Fitting a nanobody to a YjbQ family protein

This site on a YjbQ family protein from Pseudomonadota poses a mixed chemical problem. Charged side chains, which cost energy to strip of water, lie among nonpolar ones that favor burial, and a binder must accommodate both.

Target: MPHPSLSIEIPTPQHQALVPVTRQIQRAVEQLGLVDGVVHLIVQHTTCGLMINENADPDVCLDILRRLETLIPWHDSEDRHAEGNTAAHLRSILTGCTLTIPVEHTRLQLGTWQGIFLAEFDGPRTRRILATSISRAEEK

Starting nanobody: EVQLVESGGGLVQAGGSLRLSCAASGSFHSILLSGWYRQAPGKQRVVVASIASDGTTKYSNSVKGRFTISRDNAKNTVYLQMNSLKPEDTAVYYCWLQDNYYNNYWGQGTQVTVSS

Predicted starting complex, target first:
């Protein structure tokens, strides 16, 4: 069976941001015609990531970004990368670049408080998420 | 079309109480989350309280113990009981709702003004 894919462009508003993308991913599931199965997501970048986190309180997102800056400061005098953005690469590695989410009846099967976020660590930019549908085989 | 209509805002003295209501009407999918956000002048909109379809609740620290969110599923209505109001609670209060297709709906807002 083919595994159709859809590319989703996400503008990010600032240097560091957790951008909610749950609705965009749900629309991609609908556009891909995925009824039951899984959707696989990958950001096609090295300085942003994908995560599932609480969707109702933006202060969680602000706290996460503040704590990441404390743990992985943007500047480190020992960094050797010419662009000076090693912190973004490291935060991206820790966050991860993929998610796989179950889909039933064309709806993302997230917990009530869960949302999908694109984690921008070196913006503002337009970022790309590739969504791939993997359908469950139908029974007759 | 989904419509959210807030009511119950107004002017109140510090230490007073108000009850906000948010009635949802129209054709919409099952509700996952609903709640209240507020926006003070010159500030970003922030969450005040949220309630899930299973009745679990979350509150910002600034309102815990003073505000209570509740929901009447039969009426598709969300309430915010605001007690012991402070001047820093002065804001436009917005109702929001997220359905099980992750559509977000917002009310037009109701002003709450707490005089010192």
């Amino acid at each position: 069976m083919p595994h159709p894919s859809l590319s989703i462009e996400i503008p990010t508003p600032q240097h560091q941001a957790l951008v909610p993308v749950t609705r965009q991913i749900q629309r991609a599931v609908e556009q891909l015609g995925l009824v039951d199965g899984v959707v696989h997501l990958i950001v096609q970048h090295t300085t942003c990531g994908l995560m599932i986190n609480e969707n109702a309180d933006p202060d969680v997102c602000l706290d996460i970004l503040r704590r990441l800056e404390t743990l992985i400061p943007w500047h480190d005098s020992e960094d050797r990368h010419a662009e000076g953005n090693t912190a973004a690469h490291l935060r991206s590695i820790l966050t991860g670049c993929t998610l796989t989410i179950p889909v039933e009846h064309t709806r993302l099967q997230l917990g009530t408080w869960q949302g999908i976020f694109l984690a921008e660590f070196d913006g503002p930019r337009t970022r790309r998420i590739l969504a791939t549908s993997i359908s469950r085989a139908e029974e007759k | 079309e989904v419509q959210l209509v807030e009511s119950g805002g107004g002017l109140v003295q510090a230490g007073g109480s108000l009850r906000l209501s948010c009635a949802a009407s129209g054709s919409f999918h099952s509700i996952l989350l609903s709640g209240w956000y507020r926006q003070a002048p010159g500030k970003q909109r922030v969450v005040v309280a949220s309630i899930a379809s299973d009745g679990t609740t979350k509150y910002s620290n600034s309102v815990k113990g003073r505000f209570t969110i509740s929901r009447d599923n039969a009426k598709n209505t969300v309430y915010l009981q605001m007690n012991s109001l402070k001047p820093e609670d002065t804001a436009v209060y917005y109702c929001w709702l997220q359905d099980n297709y992750y559509n977000n709906y917002w009310g037009q807002g109701t002003q709450v003004t707490v005089s010192s």

Every structure and binding outcome here is computed, not measured. Numbering runs sequentially along each chain, without an antibody scheme. Mutations are always in the nanobody, whose binding loops are CDR1, CDR2 and CDR3. Each candidate is compared with the parent, the best design so far.

1. Problem: True or false: Y101I with Y102D, both in CDR3, makes a weaker binder. Solution: True, it is predicted to be far weaker, with no reliable pose. In the parent, Y101 lies against target Q26, E30 and R107, while Y102 covers target T22, R23, Q26, L108 and L110. Losing both rings and putting a charge beside leucines plausibly costs too much.

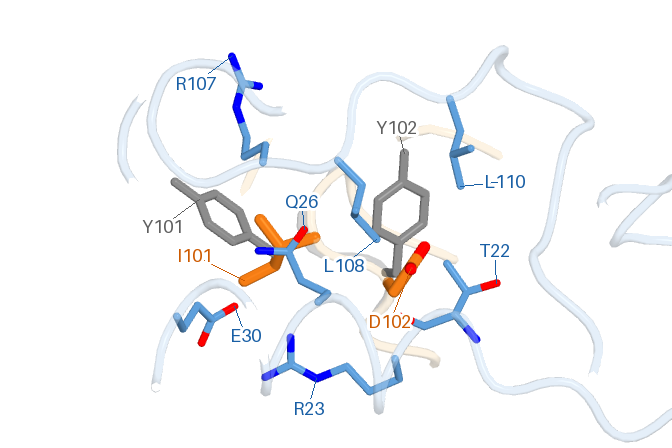
Y101I and Y102D laid onto the parent's pose, with old side chains gray, new ones orange and target residues, including R23, R107 and L108, blue. The close-ups each come from a single predicted structure, whose polar contacts are dashed; the text goes by what most predictions agree on, which may be fewer bonds.

2. Problem: How would binding shift with L33M in CDR1 and Y101H? Solution: It would likely weaken greatly. L33 rests on target T112 and W113, and flexible methionine may fit there less well, while histidine offers a smaller ring at 101. Without a credible pose, neither can be singled out.

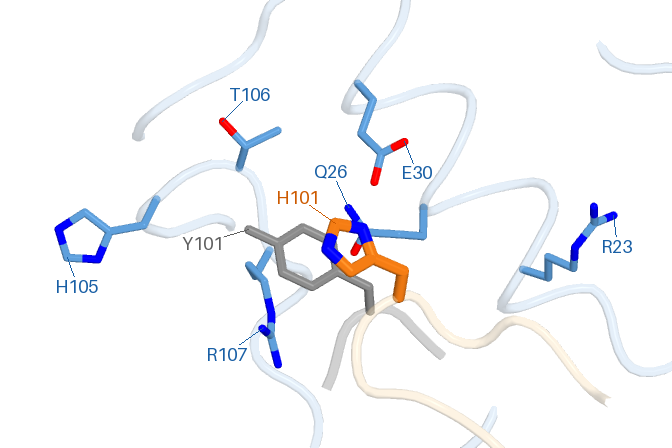
Y101H with target R23, Q26, E30 and R107.

3. Problem: Rate L33P, Y102Q and N103Y as a modification to binding. Solution: Very harmful, most likely. The model finds no convincing complex. The candidate gives up the leucine on target W113, the ring on target L108 and L110, and the CDR3 asparagine that hydrogen-bonds to target R23. Proline may also distort CDR1.

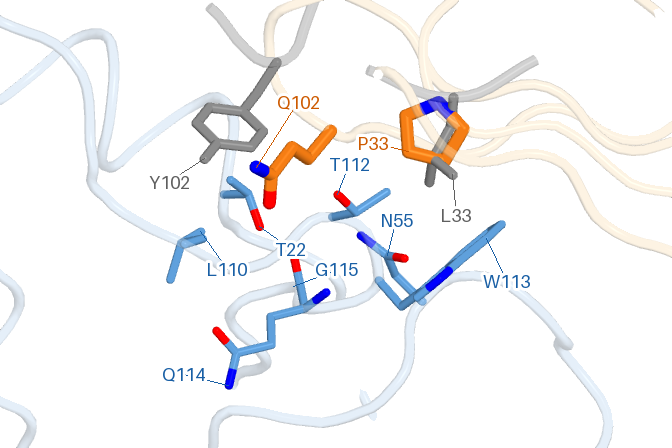
Y102Q and L33P with target T22, L110, T112 and W113.

4. Problem: Would A52Y and T56S in CDR2, with Y101T, compromise the hold on the target? Solution: Yes, probably severely, and no dependable pose emerges. A52 sits against target W113, which T56 only grazes. Tyrosine may be too bulky for alanine's place, though the ring at 101 disappears too.

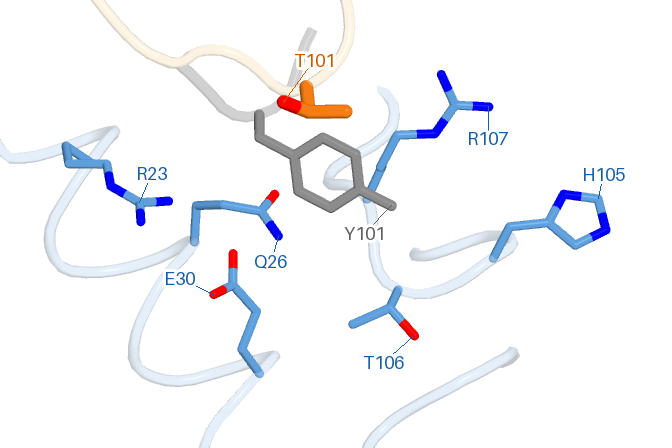
Y101T laid onto the parent's pose, with target Q26, E30 and R107.

5. Problem: Would I51E and K58T in CDR2 leave the nanobody binding any differently? Solution: Yes, far more weakly by prediction, with its placement unresolved. I51 hardly meets the target, but K58 forms a salt bridge with target E54 and lies along W113. Threonine lacks the charge and reach for this, and the added glutamate may compound the loss.

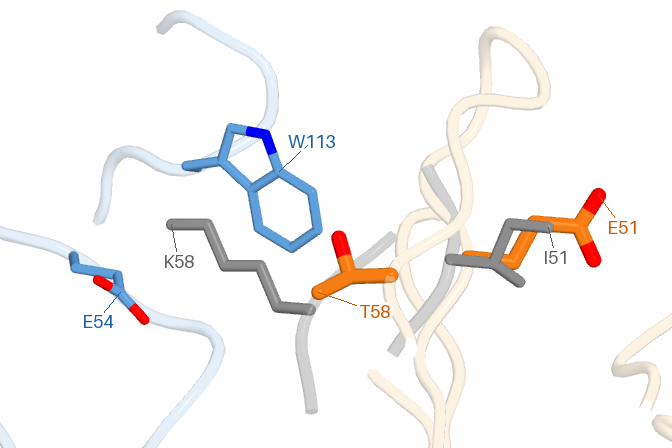
K58T and I51E with target E54 and W113.

6. Problem: Explain briefly how Y101D changes binding. Solution: It leaves predicted binding about as is. Aspartate trades tyrosine's packing and backbone hydrogen bond to target R23 for a salt bridge with target R107, but sits near the like-charged target E30. Nanobody N100 gains a backbone hydrogen bond to R107, while Y102 loses its hold on target L108. These effects seem to cancel, so 101 need not be aromatic.

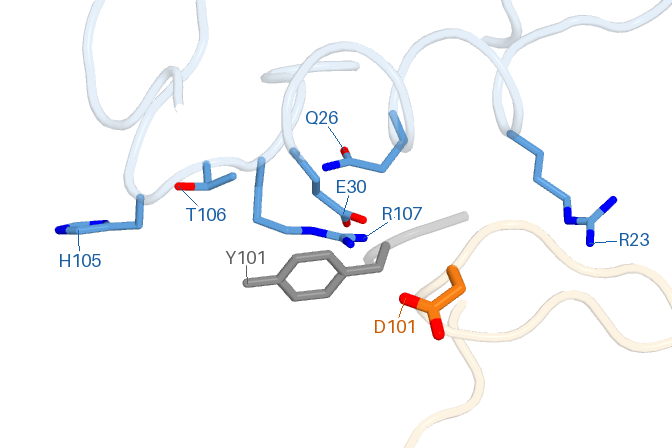
Y101D with target R23, E30 and R107.

7. Problem: True or false: T56S, Y101F and Y102M together weaken binding. Solution: True, the predicted loss is large, and no pose is trustworthy. T56 is marginal and 101 has tolerated a harsher change, so suspicion falls on 102. Methionine lacks the ring and hydroxyl of the tyrosine that hydrogen-bonds to the backbone of target L108.

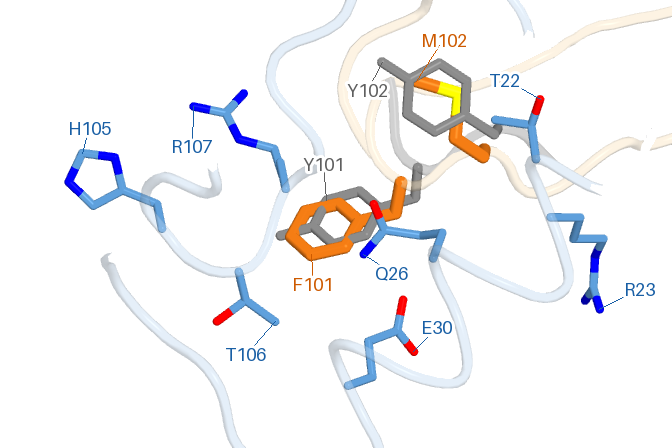
Y101F and Y102M with target T22, R23, Q26 and R107.

8. Problem: How would binding shift with K58P and N103L? Solution: It would likely fall sharply, as the nanobody finds no settled position. Proline cannot pair with target E54 and may disturb the backbone, while leucine's side chain cannot hydrogen-bond to target R23. Their shares of the loss are unknown.

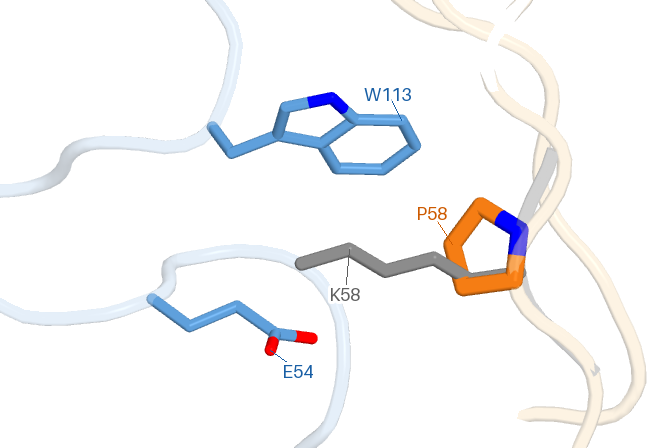
K58P laid onto the parent's pose, with target E54 and W113.

9. Problem: Rate the combination of L33I, Y101H and N103D. Solution: Neutral, most likely. Isoleucine keeps leucine's packing on target T112 and W113. Histidine only brushes the surface tyrosine covered, but D103 forms salt bridges with target R23 and R27, perhaps compensating. Histidine at 101 is thus tolerable in some settings, which casts suspicion on L33M in candidate 2.

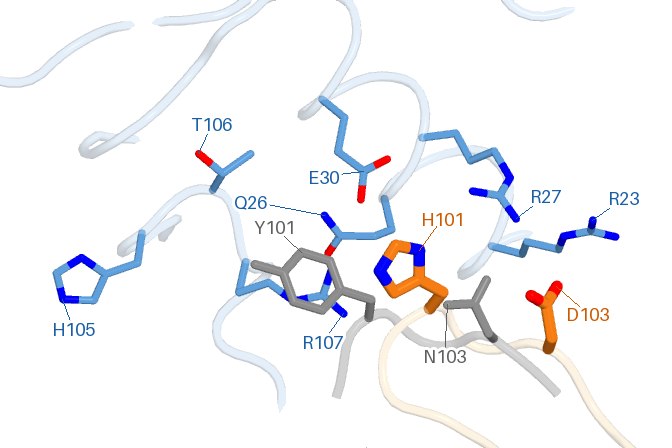
Y101H and N103D with target R23, R27, E30 and R107.

10. Problem: Would I51R and N103R compromise the hold? Solution: Unlikely; it probably stays about the same. R51 makes no lasting target contact. R103 loses asparagine's hydrogen bond and brings a like charge near target R23, yet still packs against it. Position 103 appears to accept either charge.

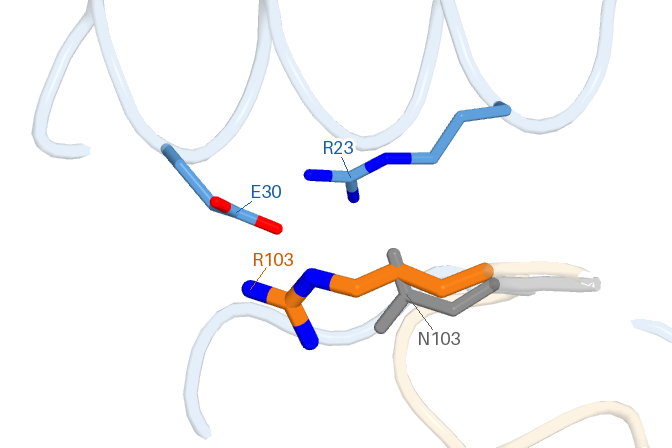
N103R with target R23 and E30.

11. Problem: Would Y101W leave the nanobody binding any differently? Solution: Yes, it is predicted to bind more strongly, and it becomes the parent. W101 keeps the backbone hydrogen bond to target R23 and the packing on Q26, E30 and R107, and also reaches target T106. The broader ring presumably covers more of this patch.

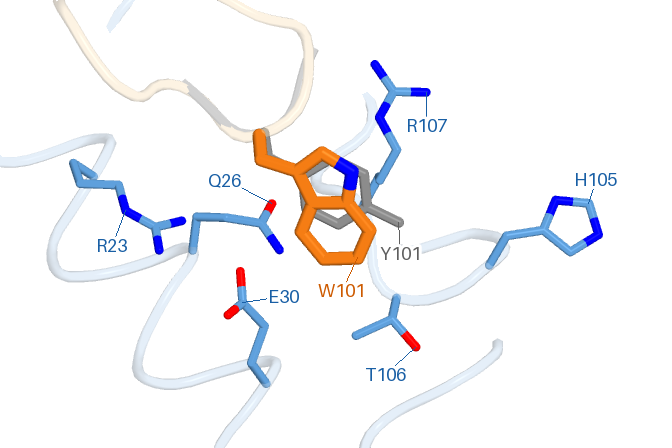
Y101W with target R23, Q26, E30, T106 and R107.

12. Problem: Explain briefly how L33S, W101L and Y102D change binding. Solution: They badly erode predicted binding, leaving no plausible pose. Serine offers target W113 little nonpolar surface, leucine gives up the broad ring at 101, and aspartate again replaces the tyrosine on target L108 and L110. Any of these could contribute.

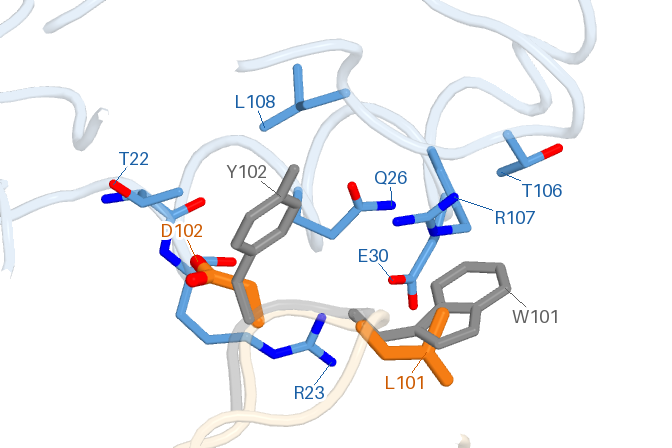
Y102D and W101L laid onto the parent's pose, with target T22, Q26, R107 and L108.

13. Problem: True or false: L32V in CDR1 with N100Y in CDR3 makes a weaker binder. Solution: False, it is predicted to be stronger, and both mutations carry forward. N100 only skims target R107, whereas Y100 packs on it and hydrogen-bonds to it through the backbone. Y102 also gains a hydrogen bond to R107, although W101 slips off target E30 and T106. Valine touches target T112 less than leucine does, so Y100 is the likelier source of the gain, though it is not tested alone.

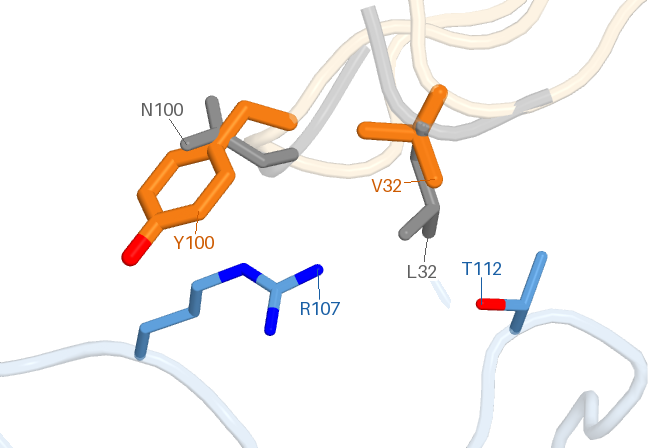
N100Y and L32V with target R107 and T112.

14. Problem: How would binding shift with Q98M and N103W in CDR3? Solution: It would probably strengthen, and this candidate becomes the parent. M98, like the parent's glutamine, has only glancing contact with target N55, and now skims T112 too. W103 drops the hydrogen bond to target R23 but still packs on it. An indole against arginine can be favorable, though the contacts do not clearly explain the gain.

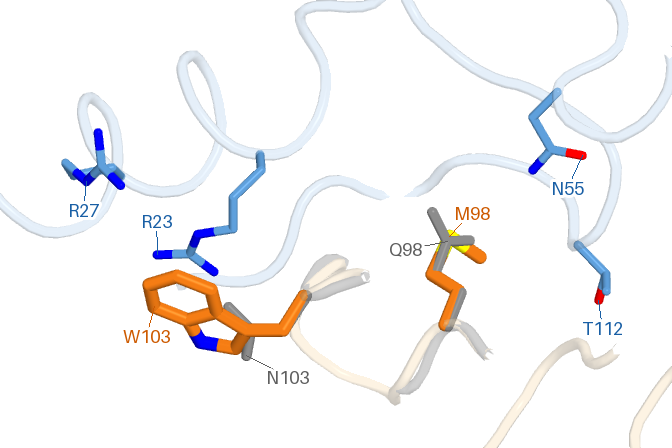
N103W and Q98M with target R23, R27, N55 and T112.

15. Problem: Rate I31P in CDR1 with S50V and K58R in CDR2. Solution: Beneficial, most likely, and all three are kept. Neither residue at 31 holds a steady target contact. V50 retains serine's contact with target W113 and adds target A56, which framework V47 releases. R58 preserves the salt bridge to target E54 and the packing on W113. Better nonpolar cover around W113 may help, but no mutation is isolated.

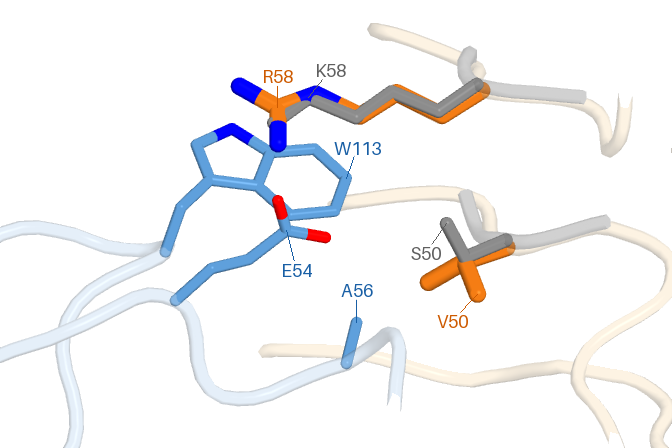
K58R and S50V with target E54, A56 and W113.

16. Problem: Would V32P, Y100W and Y102S compromise the hold? Solution: Yes, probably drastically, with no well-defined complex. Serine cannot span the target surface that Y102 covers from T22 to L110. Proline replacing the valine on target T112, or a larger ring against target R107, may also hurt.

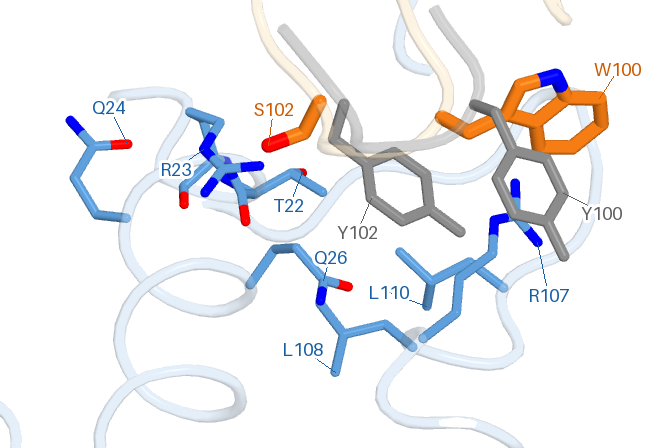
Y102S and Y100W laid onto the parent's pose, with target T22, R107, L108 and L110.

17. Problem: Would the reversions W101Y and W103N leave the nanobody binding any differently? Solution: Yes, more weakly in the prediction, so the parent stands. Y101 keeps target Q26 and R107 but lacks the parent's T106 contact and backbone hydrogen bond to R23. N103 scarcely reaches R23. This agrees with the earlier gain from W101, without establishing what W103 adds.

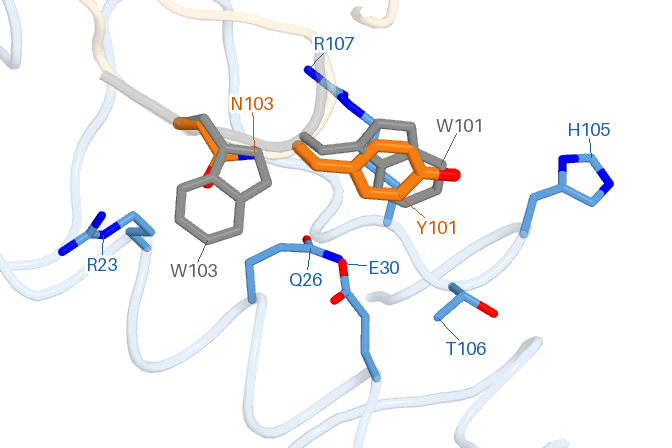
W101Y and W103N with target R23, Q26, T106 and R107.

Candidate 15 is the best overall, with a confidently modelled interface and far better predicted binding than the start. It carries I31P, L32V, S50V, K58R, Q98M, N100Y, Y101W and N103W.

Final nanobody: EVQLVESGGGLVQAGGSLRLSCAASGSFHSPVLSGWYRQAPGKQRVVVAVIASDGTTRYSNSVKGRFTISRDNAKNTVYLQMNSLKPEDTAVYYCWLMDYWYWNYWGQGTQVTVSS

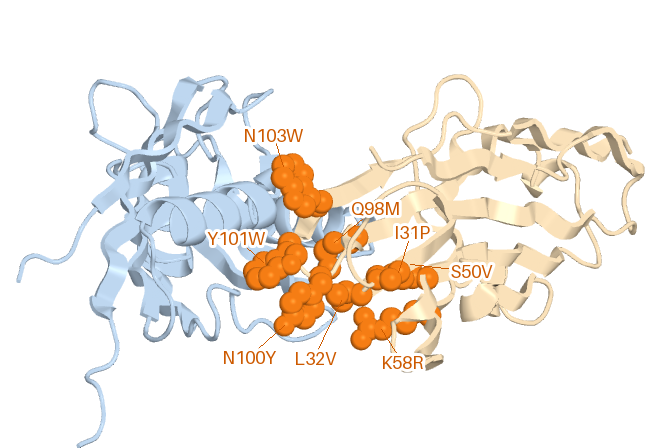
The final complex, with the target pale blue, the nanobody pale orange and side chains that differ from the start as orange spheres.

The predictions favor an aromatic CDR3 spread across target R23, Q26 and R107: tyrosine at 100 and 102, and tryptophan at 101 and, less certainly, 103. Y102 also reaches target L108 and L110, and every candidate replacing it fares far worse, though always alongside other mutations. Charges at 101 or 103 are tolerated but bring no evident gain.

Around target W113, the predictions favor leucine or isoleucine at nanobody position 33, compact side chains such as V50 and A52, and lysine or arginine at 58 to pair with target E54. Framework Y37 keeps its hydrogen bond to the backbone of target A56. On the evidence of combined mutations, the changes to avoid are losing Y102, removing the positive charge at 58, adding bulk at 52, and putting serine, proline or methionine at 33.